# Designing a nanobody against a 2Fe-2S ferredoxin-type protein

The target is a bacterial 2Fe-2S ferredoxin-type domain-containing protein, and the binder is a nanobody.

Target sequence: MFGWSCGIQMLTPIHFNGERRSVEADQQSPLLYALRHQLQSKGTRFGCGSGHCGACHVSLNGRAVASCDTPLGSVANQTVETVEHLVASQVGAVVRQSFIDVQAAQCGYCINGILVSVIVMFQQTLQPDQDRVLAALDRHLCRCGAHSRIIKAVDLAKQRLAMLNSQVPVDA

Starting nanobody: QLQLVESGGGLVQAGGSMRLSCAASRNIGSDLVGWHRQAPGKQRELVAKILLEVTRYADSVKGRFTISRDNTKNTVYLQMNSLKVEDTAVYYCAANDFSESRSYWGQGTQVTVSS

A model of the two together, with the target as the first chain:
């Protein structure tokens, strides 16, 4: 950044969780800090500090990104959605409940970031193949230790979303 | 095991309203629950379905029918408004149990809409 005079505060407009908001902060500061301190997102977390667990993930224009690695200025006028908003969507509600039903929420630090990545994946396709699922989870599975239950939860969500969008009657 | 019992059917004049109930023998809050209907000589067709808070409707009933659930009573409802003669059918409640990959059906309740 050519303006390395730290402490220059600028107003950054963003579309945050369905509302137009503005954040006054250094353009080079991590988006994570704005989310937690000015926008009061309690579901977006500082994770392992190295980006490996993905606890800081949010949706940026429908793609999962690490908010700890995303400069605030880079999201000006873009759409940012955190886990608490994403789980309120129809897709997000099915995904969240599927994680609960298979007891995949054993790691409290990582689960919100995992939910973001999984919901974003399902918003792009309701029937992701195995490679797509593994790619979405790649950054999240290094620290949690609950890999098999998370994969089971994604499979259950996939089945539920398939049945919701099916035009075929429920078979006997 | 899951048992489903429909109630609330009967005779109603066109333009009228009726509410069907589907009582379940266990909690069905995580099951996909749907209402289907079968008119004489026709194939059974989906009317509405609900999973968690998400609902889906057949085009022929959108805006007239509402599916809902009360998990404290293990019951799913179908509110039918602006009824038409072509809504006359036996209405069945069905649930899909994802853990068993199995569907359960009620015995059905007759709805007759007279002109």
């Amino acid at each position: 950044m050519f303006g390395w005079s730290c402490g220059i505060q600028m107003l950054t407009p963003i579309h945050f969780n369905g509302e137009r908001r503005s954040v006054e902060a250094d353009q080079q500061s991590p988006l994570l800090y704005a989310l937690r301190h000015q926008l009061q997102s309690k579901g977006t977390r500082f994770g392992c500090g190295s980006g490996h667990c993905g606890a800081c993930h949010v949706s940026l224009n429908g793609r999962a990104v690490a908010s700890c690695d995303t400069p605030l200025g880079s999201v000006a006028n873009q759409t940012v959605e955190t886990v608490e908003h994403l789980v309120a969507s129809q897709v997000g509600a099915v995904v969240r409940q599927s994680f609960i039903d298979v007891q995949a929420a054993q790691c409290g630090y990582c689960i919100n970031g995992i939910l973001v990545s999984v919901i974003v994946m399902f918003q792009q396709t309701l029937q992701p193949d195995q490679d797509r699922v593994l790619a979405a989870l790649d950054r999240h599975l290094c620290r949690c230790g609950a890999h098999s239950r998370i994969i089971k939860a994604v499979d259950l969500a996939k089945q539920r979303l398939a049945m919701l969008n099916s035009q075929v009657p429920v078979d006997a | 095991q899951l048992q489903l019992v429909e109630s609330g059917g009967g005779l109603v004049q066109a333009g009228g309203s009726m509410r069907l109930s589907c009582a379940a023998s266990r909690n069905i809050g995580s099951d996909l629950v749907g209402w289907h209907r079968q008119a004489p000589g026709k194939q059974r067709e989906l009317v509405a379905k609900i999973l968690l808070e998400v609902t889906r409707y057949a085009d022929s009933v959108k805006g007239r029918f509402t599916i809902s659930r009360d998990n404290t009573k293990n019951t799913v409802y179908l509110q039918m408004n602006s009824l038409k003669v072509e809504d006359t059918a036996v209405y069945y409640c069905a649930a899909n149990d994802f853990s068993e990959s199995r569907s359960y059906w009620g015995q059905g309740t007759q709805v007759t809409v007279s002109s």

The target site has two helical stretches, Q90 to D101 and L156 to N165, followed by a loop carrying S166, P169 and V170. Numbering is sequential along each chain and follows no antibody scheme.

All structures and binding outcomes here are computed predictions, and none has been measured. Each round changes the nanobody and compares it with the baseline, the best design so far.

1. What does S to D at position 30, in CDR1, do? Predicted binding is reduced, so the starting design remains the baseline. Binder S30 hydrogen-bonds to target D101 and has a backbone hydrogen bond with target R160. The variant cannot be placed reliably, but aspartate would plausibly repel the acidic D101.

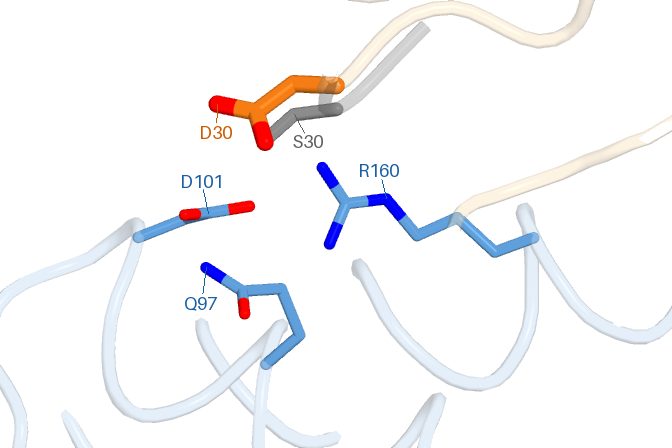
S to D at position 30, with the old side chain gray, the new one orange and target Q97, D101 and R160 blue. Dashes in these pictures mark polar contacts in a single prediction; only those that persist from model to model count as bonds in the text.

2. How does CDR2 take L to E at position 51 with L to S at position 52? The pair ranks lower. Binder L51 rests against target R160 and L164, and binder L52 against target V94 and Q97. The new contacts are uncertain, though polar replacements probably sacrifice nonpolar packing.

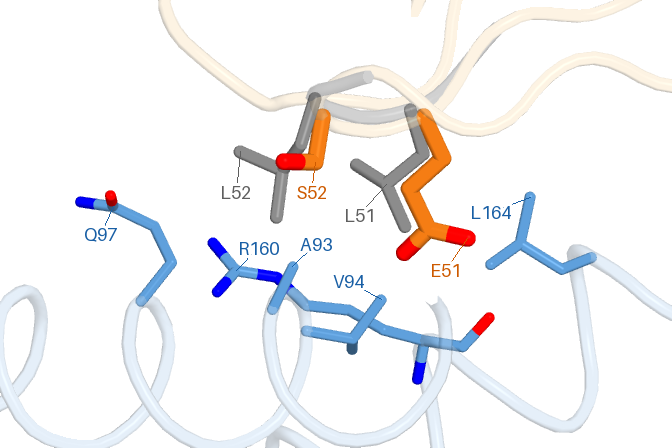
L to E at position 51 and L to S at position 52, overlaid on the baseline pose near target V94, Q97, R160 and L164.

3. What about L to I at position 51 alone? Predicted affinity decreases, and no dependable arrangement emerges. Isoleucine is also hydrophobic but branches closer to the backbone, so the fit against target R160 and L164 may depend on shape.

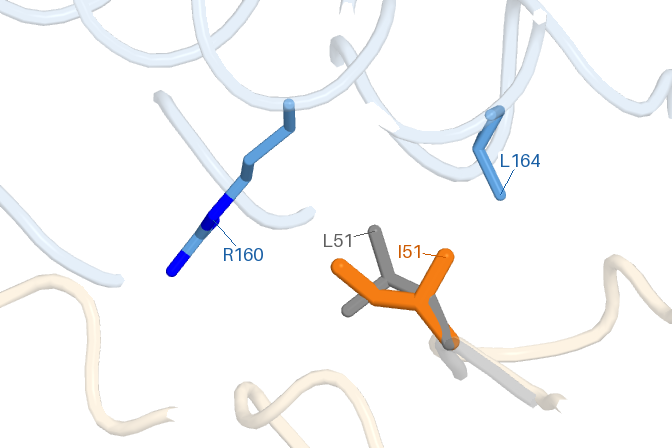
L to I at position 51, beside target R160 and L164.

4. What happens when S to D at position 30 accompanies L to W at position 51? The variant is predicted to bind more weakly, and its placement is unclear. Tryptophan might crowd target R160 and L164, but the aspartate already ranks lower alone, so tryptophan's share is unknown.

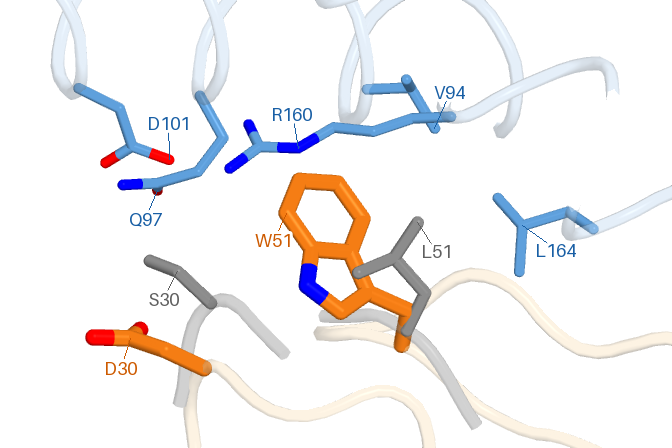
S to D at position 30 and L to W at position 51, with target D101, R160 and L164.

5. How do K to M at position 49 and V to H at position 54, both in CDR2, fare? Together they are predicted to impair binding. Binder K49 hydrogen-bonds to the backbone of target M163, L164 and S166, while binder V54 lies against target Q90 and L164. Methionine cannot donate those bonds, although with paired changes and no reliable structure the cause stays open.

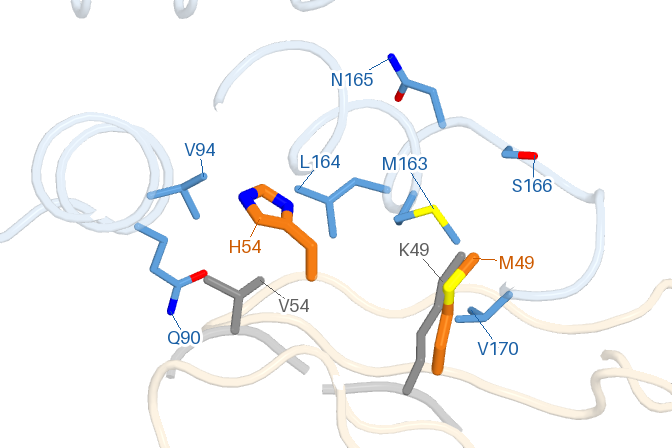
K to M at position 49 and V to H at position 54, with target Q90, M163, L164 and S166.

6. What follows from L to N at position 52? Predicted binding is reduced. Asparagine is close to leucine in size but polar, so it may pack less well against target V94 and Q97. The model is too uncertain to confirm this.

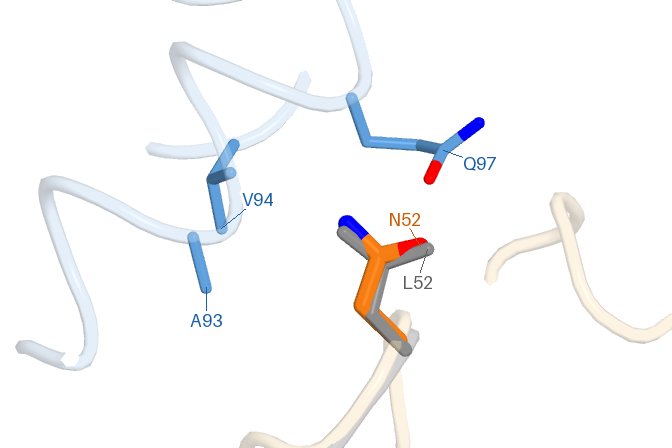
L to N at position 52, overlaid on the baseline pose near target A93, V94 and Q97.

7. What comes of L to W at position 32, in CDR1, with F to E at position 98, in CDR3? The design ranks lower, without a settled orientation. Both original residues touch target M163, and binder F98 also meets target L156, Q159 and R160. Either extra bulk or a new charge could disturb this packing.

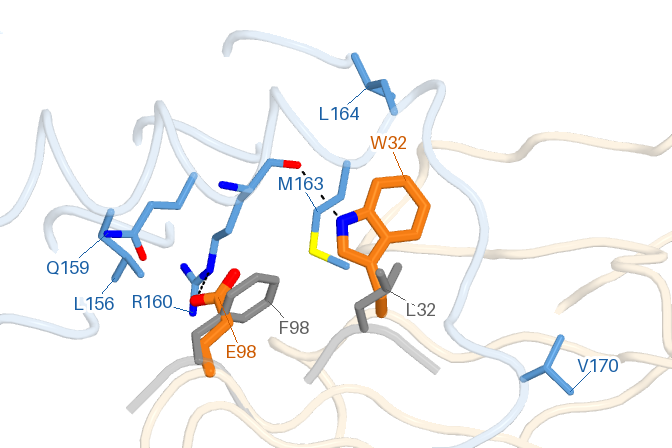
L to W at position 32 and F to E at position 98, with target L156, Q159, R160 and M163.

8. How does CDR3 respond to S to W at position 103? Predicted affinity decreases. The small binder serine sits against target V170. Tryptophan's contacts cannot be assigned, but its rigid rings may be too bulky beside this loop.

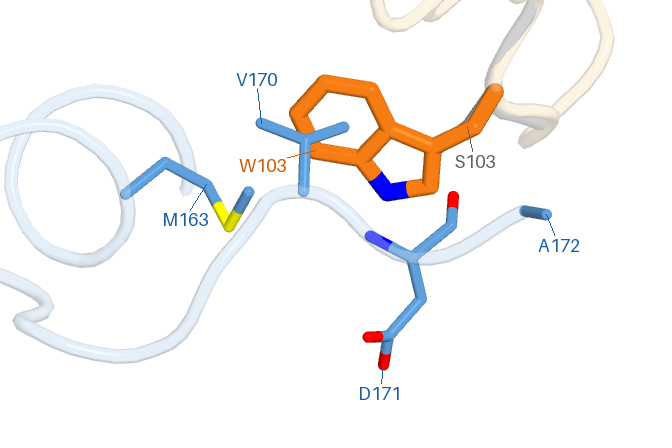
S to W at position 103, overlaid on the baseline pose near target V170, D171 and A172.

9. What is the effect of R to P at position 56, in CDR2? It is predicted to impair binding. Binder R56 hydrogen-bonds to target Q90. Proline's side chain cannot do so and may also distort the backbone, though the variant yields no trustworthy complex to inspect.

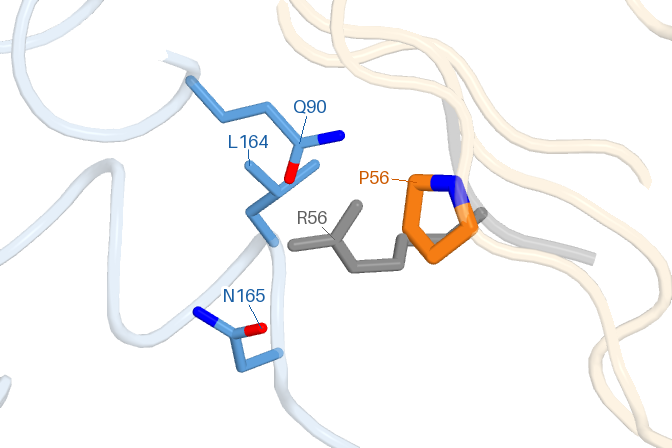
R to P at position 56, with target Q90, L164 and N165.

10. Where does S to T at position 30 leave the design? It ranks lower, with uncertain contacts. Threonine keeps a hydroxyl that could bond to target D101, which suggests that its extra methyl group fits poorly here.

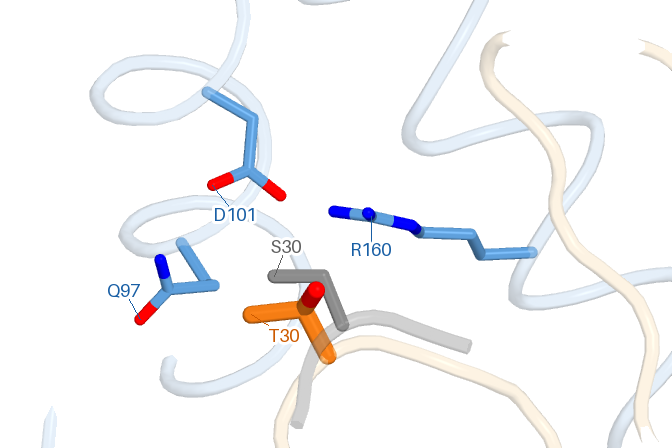
S to T at position 30, with target Q97, D101 and R160.

11. What about S to F at position 103? Predicted binding is reduced, and the geometry is unresolved. As with tryptophan, an aromatic ring may not fit where serine meets target V170.

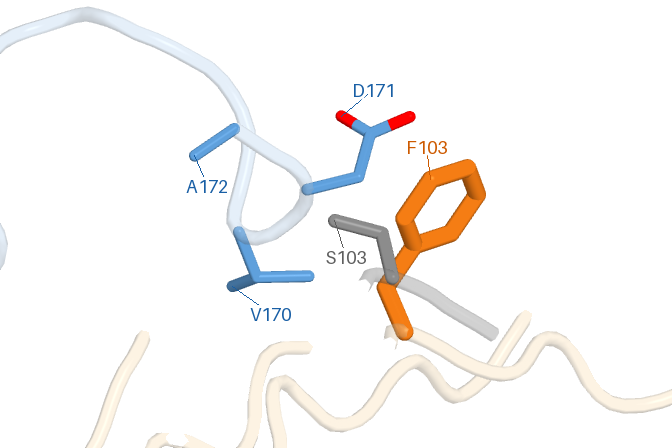
S to F at position 103, beside target V170, D171 and A172.

12. How does K to Y at position 49 compare? The variant is predicted to bind more weakly and cannot be positioned with confidence. Lysine's flexible chain lies along target L164 and presents an ammonium group to the target backbone, an arrangement that rigid tyrosine probably cannot copy.

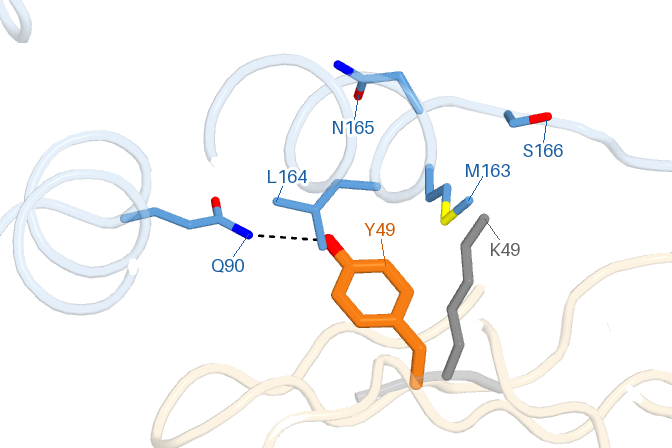
K to Y at position 49, with target M163, L164 and S166.

13. What happens with S to Q at position 30 plus L to T at position 52? Predicted affinity decreases. Glutamine may be too long for serine's bond to target D101, and threonine too short to cover target V94 and Q97. The modelled complex is unreliable, and the effects cannot be separated.

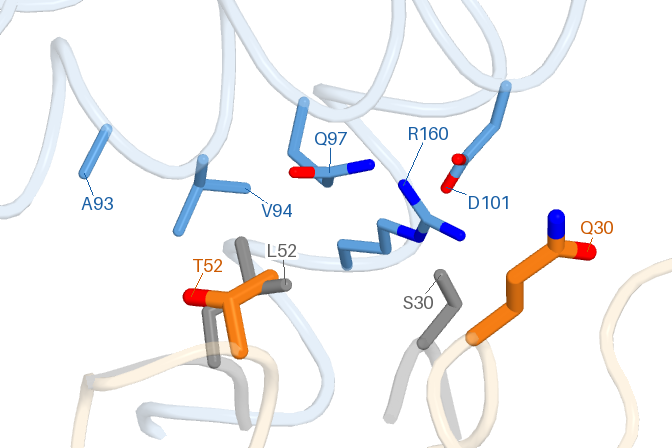
S to Q at position 30 and L to T at position 52, with target V94, Q97, D101 and R160.

14. What does F to L at position 98 do? It ranks lower, so the starting design is still the baseline. Although its contacts are unknown, leucine probably covers less of target L156, Q159, R160 and M163 than the broad phenyl ring does.

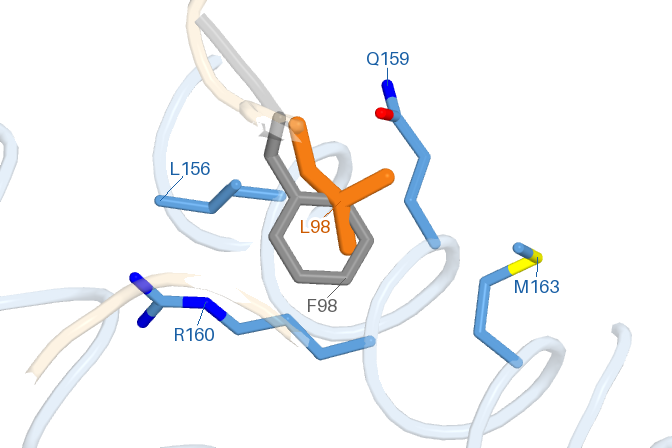
F to L at position 98, with target L156, Q159, R160 and M163.

15. How does N to F at position 96, in CDR3, fare? Predicted binding is improved, and the change enters the baseline. Asparagine only grazes target M163 and V170, whereas phenylalanine settles against M163. Binder S103 also gains contact with target D171. Aromatic rings pair well with methionine, which may explain the gain.

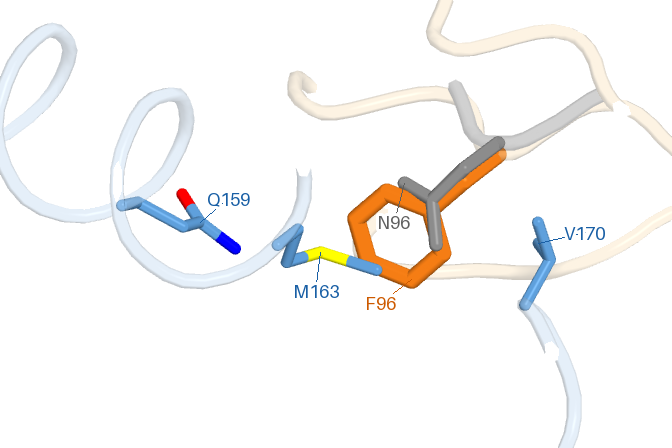
N to F at position 96, with target Q159, M163 and V170.

16. What follows from F to Q at position 98? Predicted affinity decreases sharply, and the change is dropped. Glutamine hydrogen-bonds to target Q159 but gives up the ring's packing along the helix, and binder L32 loses contact with target M163. The polar bond seems a poor trade for that buried surface.

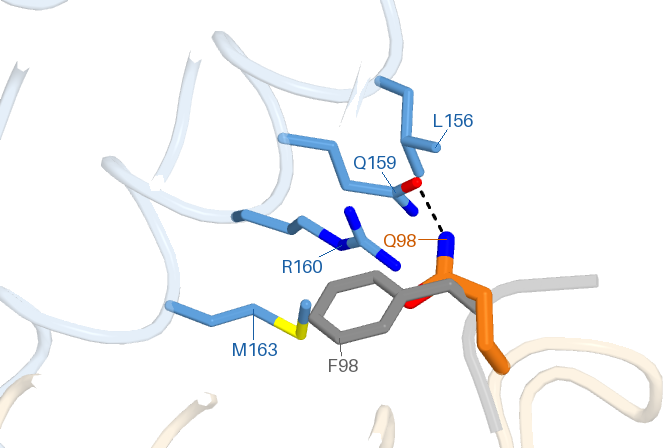
F to Q at position 98, with target L156, Q159, R160 and M163.

17. What is the effect of V to L at position 54? The variant is predicted to bind more tightly and becomes the baseline. Leucine keeps valine's partners, target Q90 and L164. Binder L32 now reaches L164 too, while binder R56 loses its hydrogen bond to Q90. Fuller hydrophobic packing may outweigh that loss.

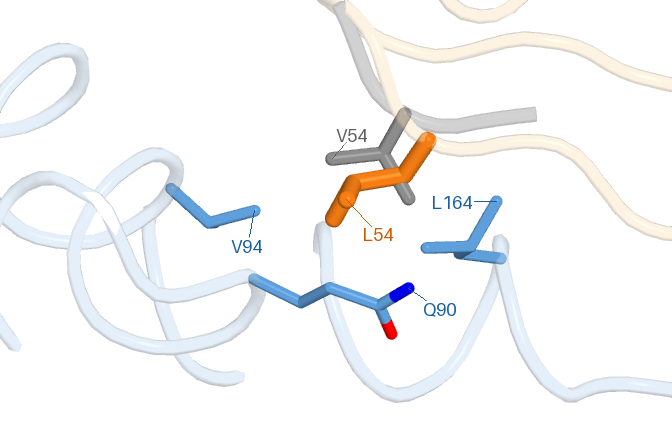
V to L at position 54, with target Q90, V94 and L164.

18. What comes of S to L at position 99 with S to K at position 103, both in CDR3? The pair ranks higher, and both are kept. Binder S99 has no steady contact, while leucine brushes target D101 and L156. Binder S103 by now only skims target V170, D171 and A172, and lysine just reaches target P169. Binder A94 loses contact with target V170. These contacts do not explain the gain, and neither change can be credited alone.

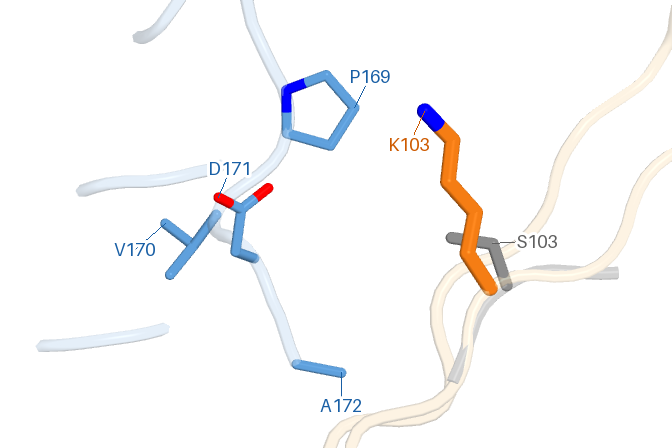
S to K at position 103, with target P169, V170, D171 and A172.

The best design carries L54, F96, L99 and K103. It ranks far higher than the start, and its interface is predicted with moderate confidence.

Final nanobody: QLQLVESGGGLVQAGGSMRLSCAASRNIGSDLVGWHRQAPGKQRELVAKILLELTRYADSVKGRFTISRDNTKNTVYLQMNSLKVEDTAVYYCAAFDFLESRKYWGQGTQVTVSS

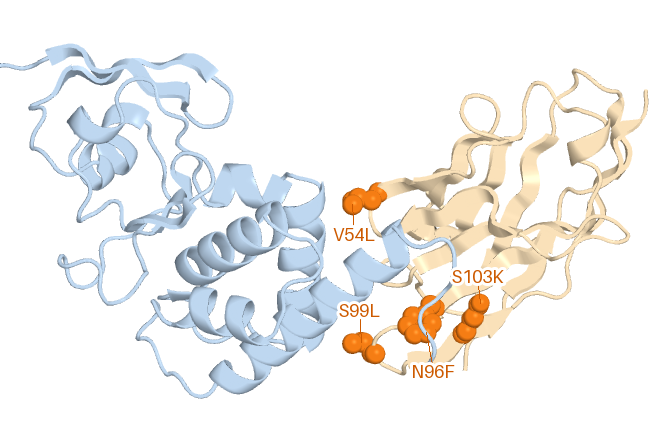
The whole final complex, with the target pale blue, the binder pale orange and side chains that differ from the start as orange spheres.

The predictions favor a binder that covers the target helix from L156 to L164 with well-fitted hydrophobic side chains. Binder F98 spans that surface, binder F96 and L32 meet target M163, and binder L51 lies against target R160. Binder L52 covers target A93, V94 and Q97, while binder L54 bridges target Q90 and L164.

Around this patch, they favor a small serine at position 30 for target D101 and lysine at position 49 for the target backbone. Binder R56 ends up touching target L164 and hydrogen-bonding to target N165. Binder L99 and K103 are supported only as a pair.

The predictions argue against smaller or polar replacements for binder F98, polar residues at position 52 and anything tried in place of binder S30 or K49. They also disfavor isoleucine at position 51, proline at position 56 and large aromatics at position 103.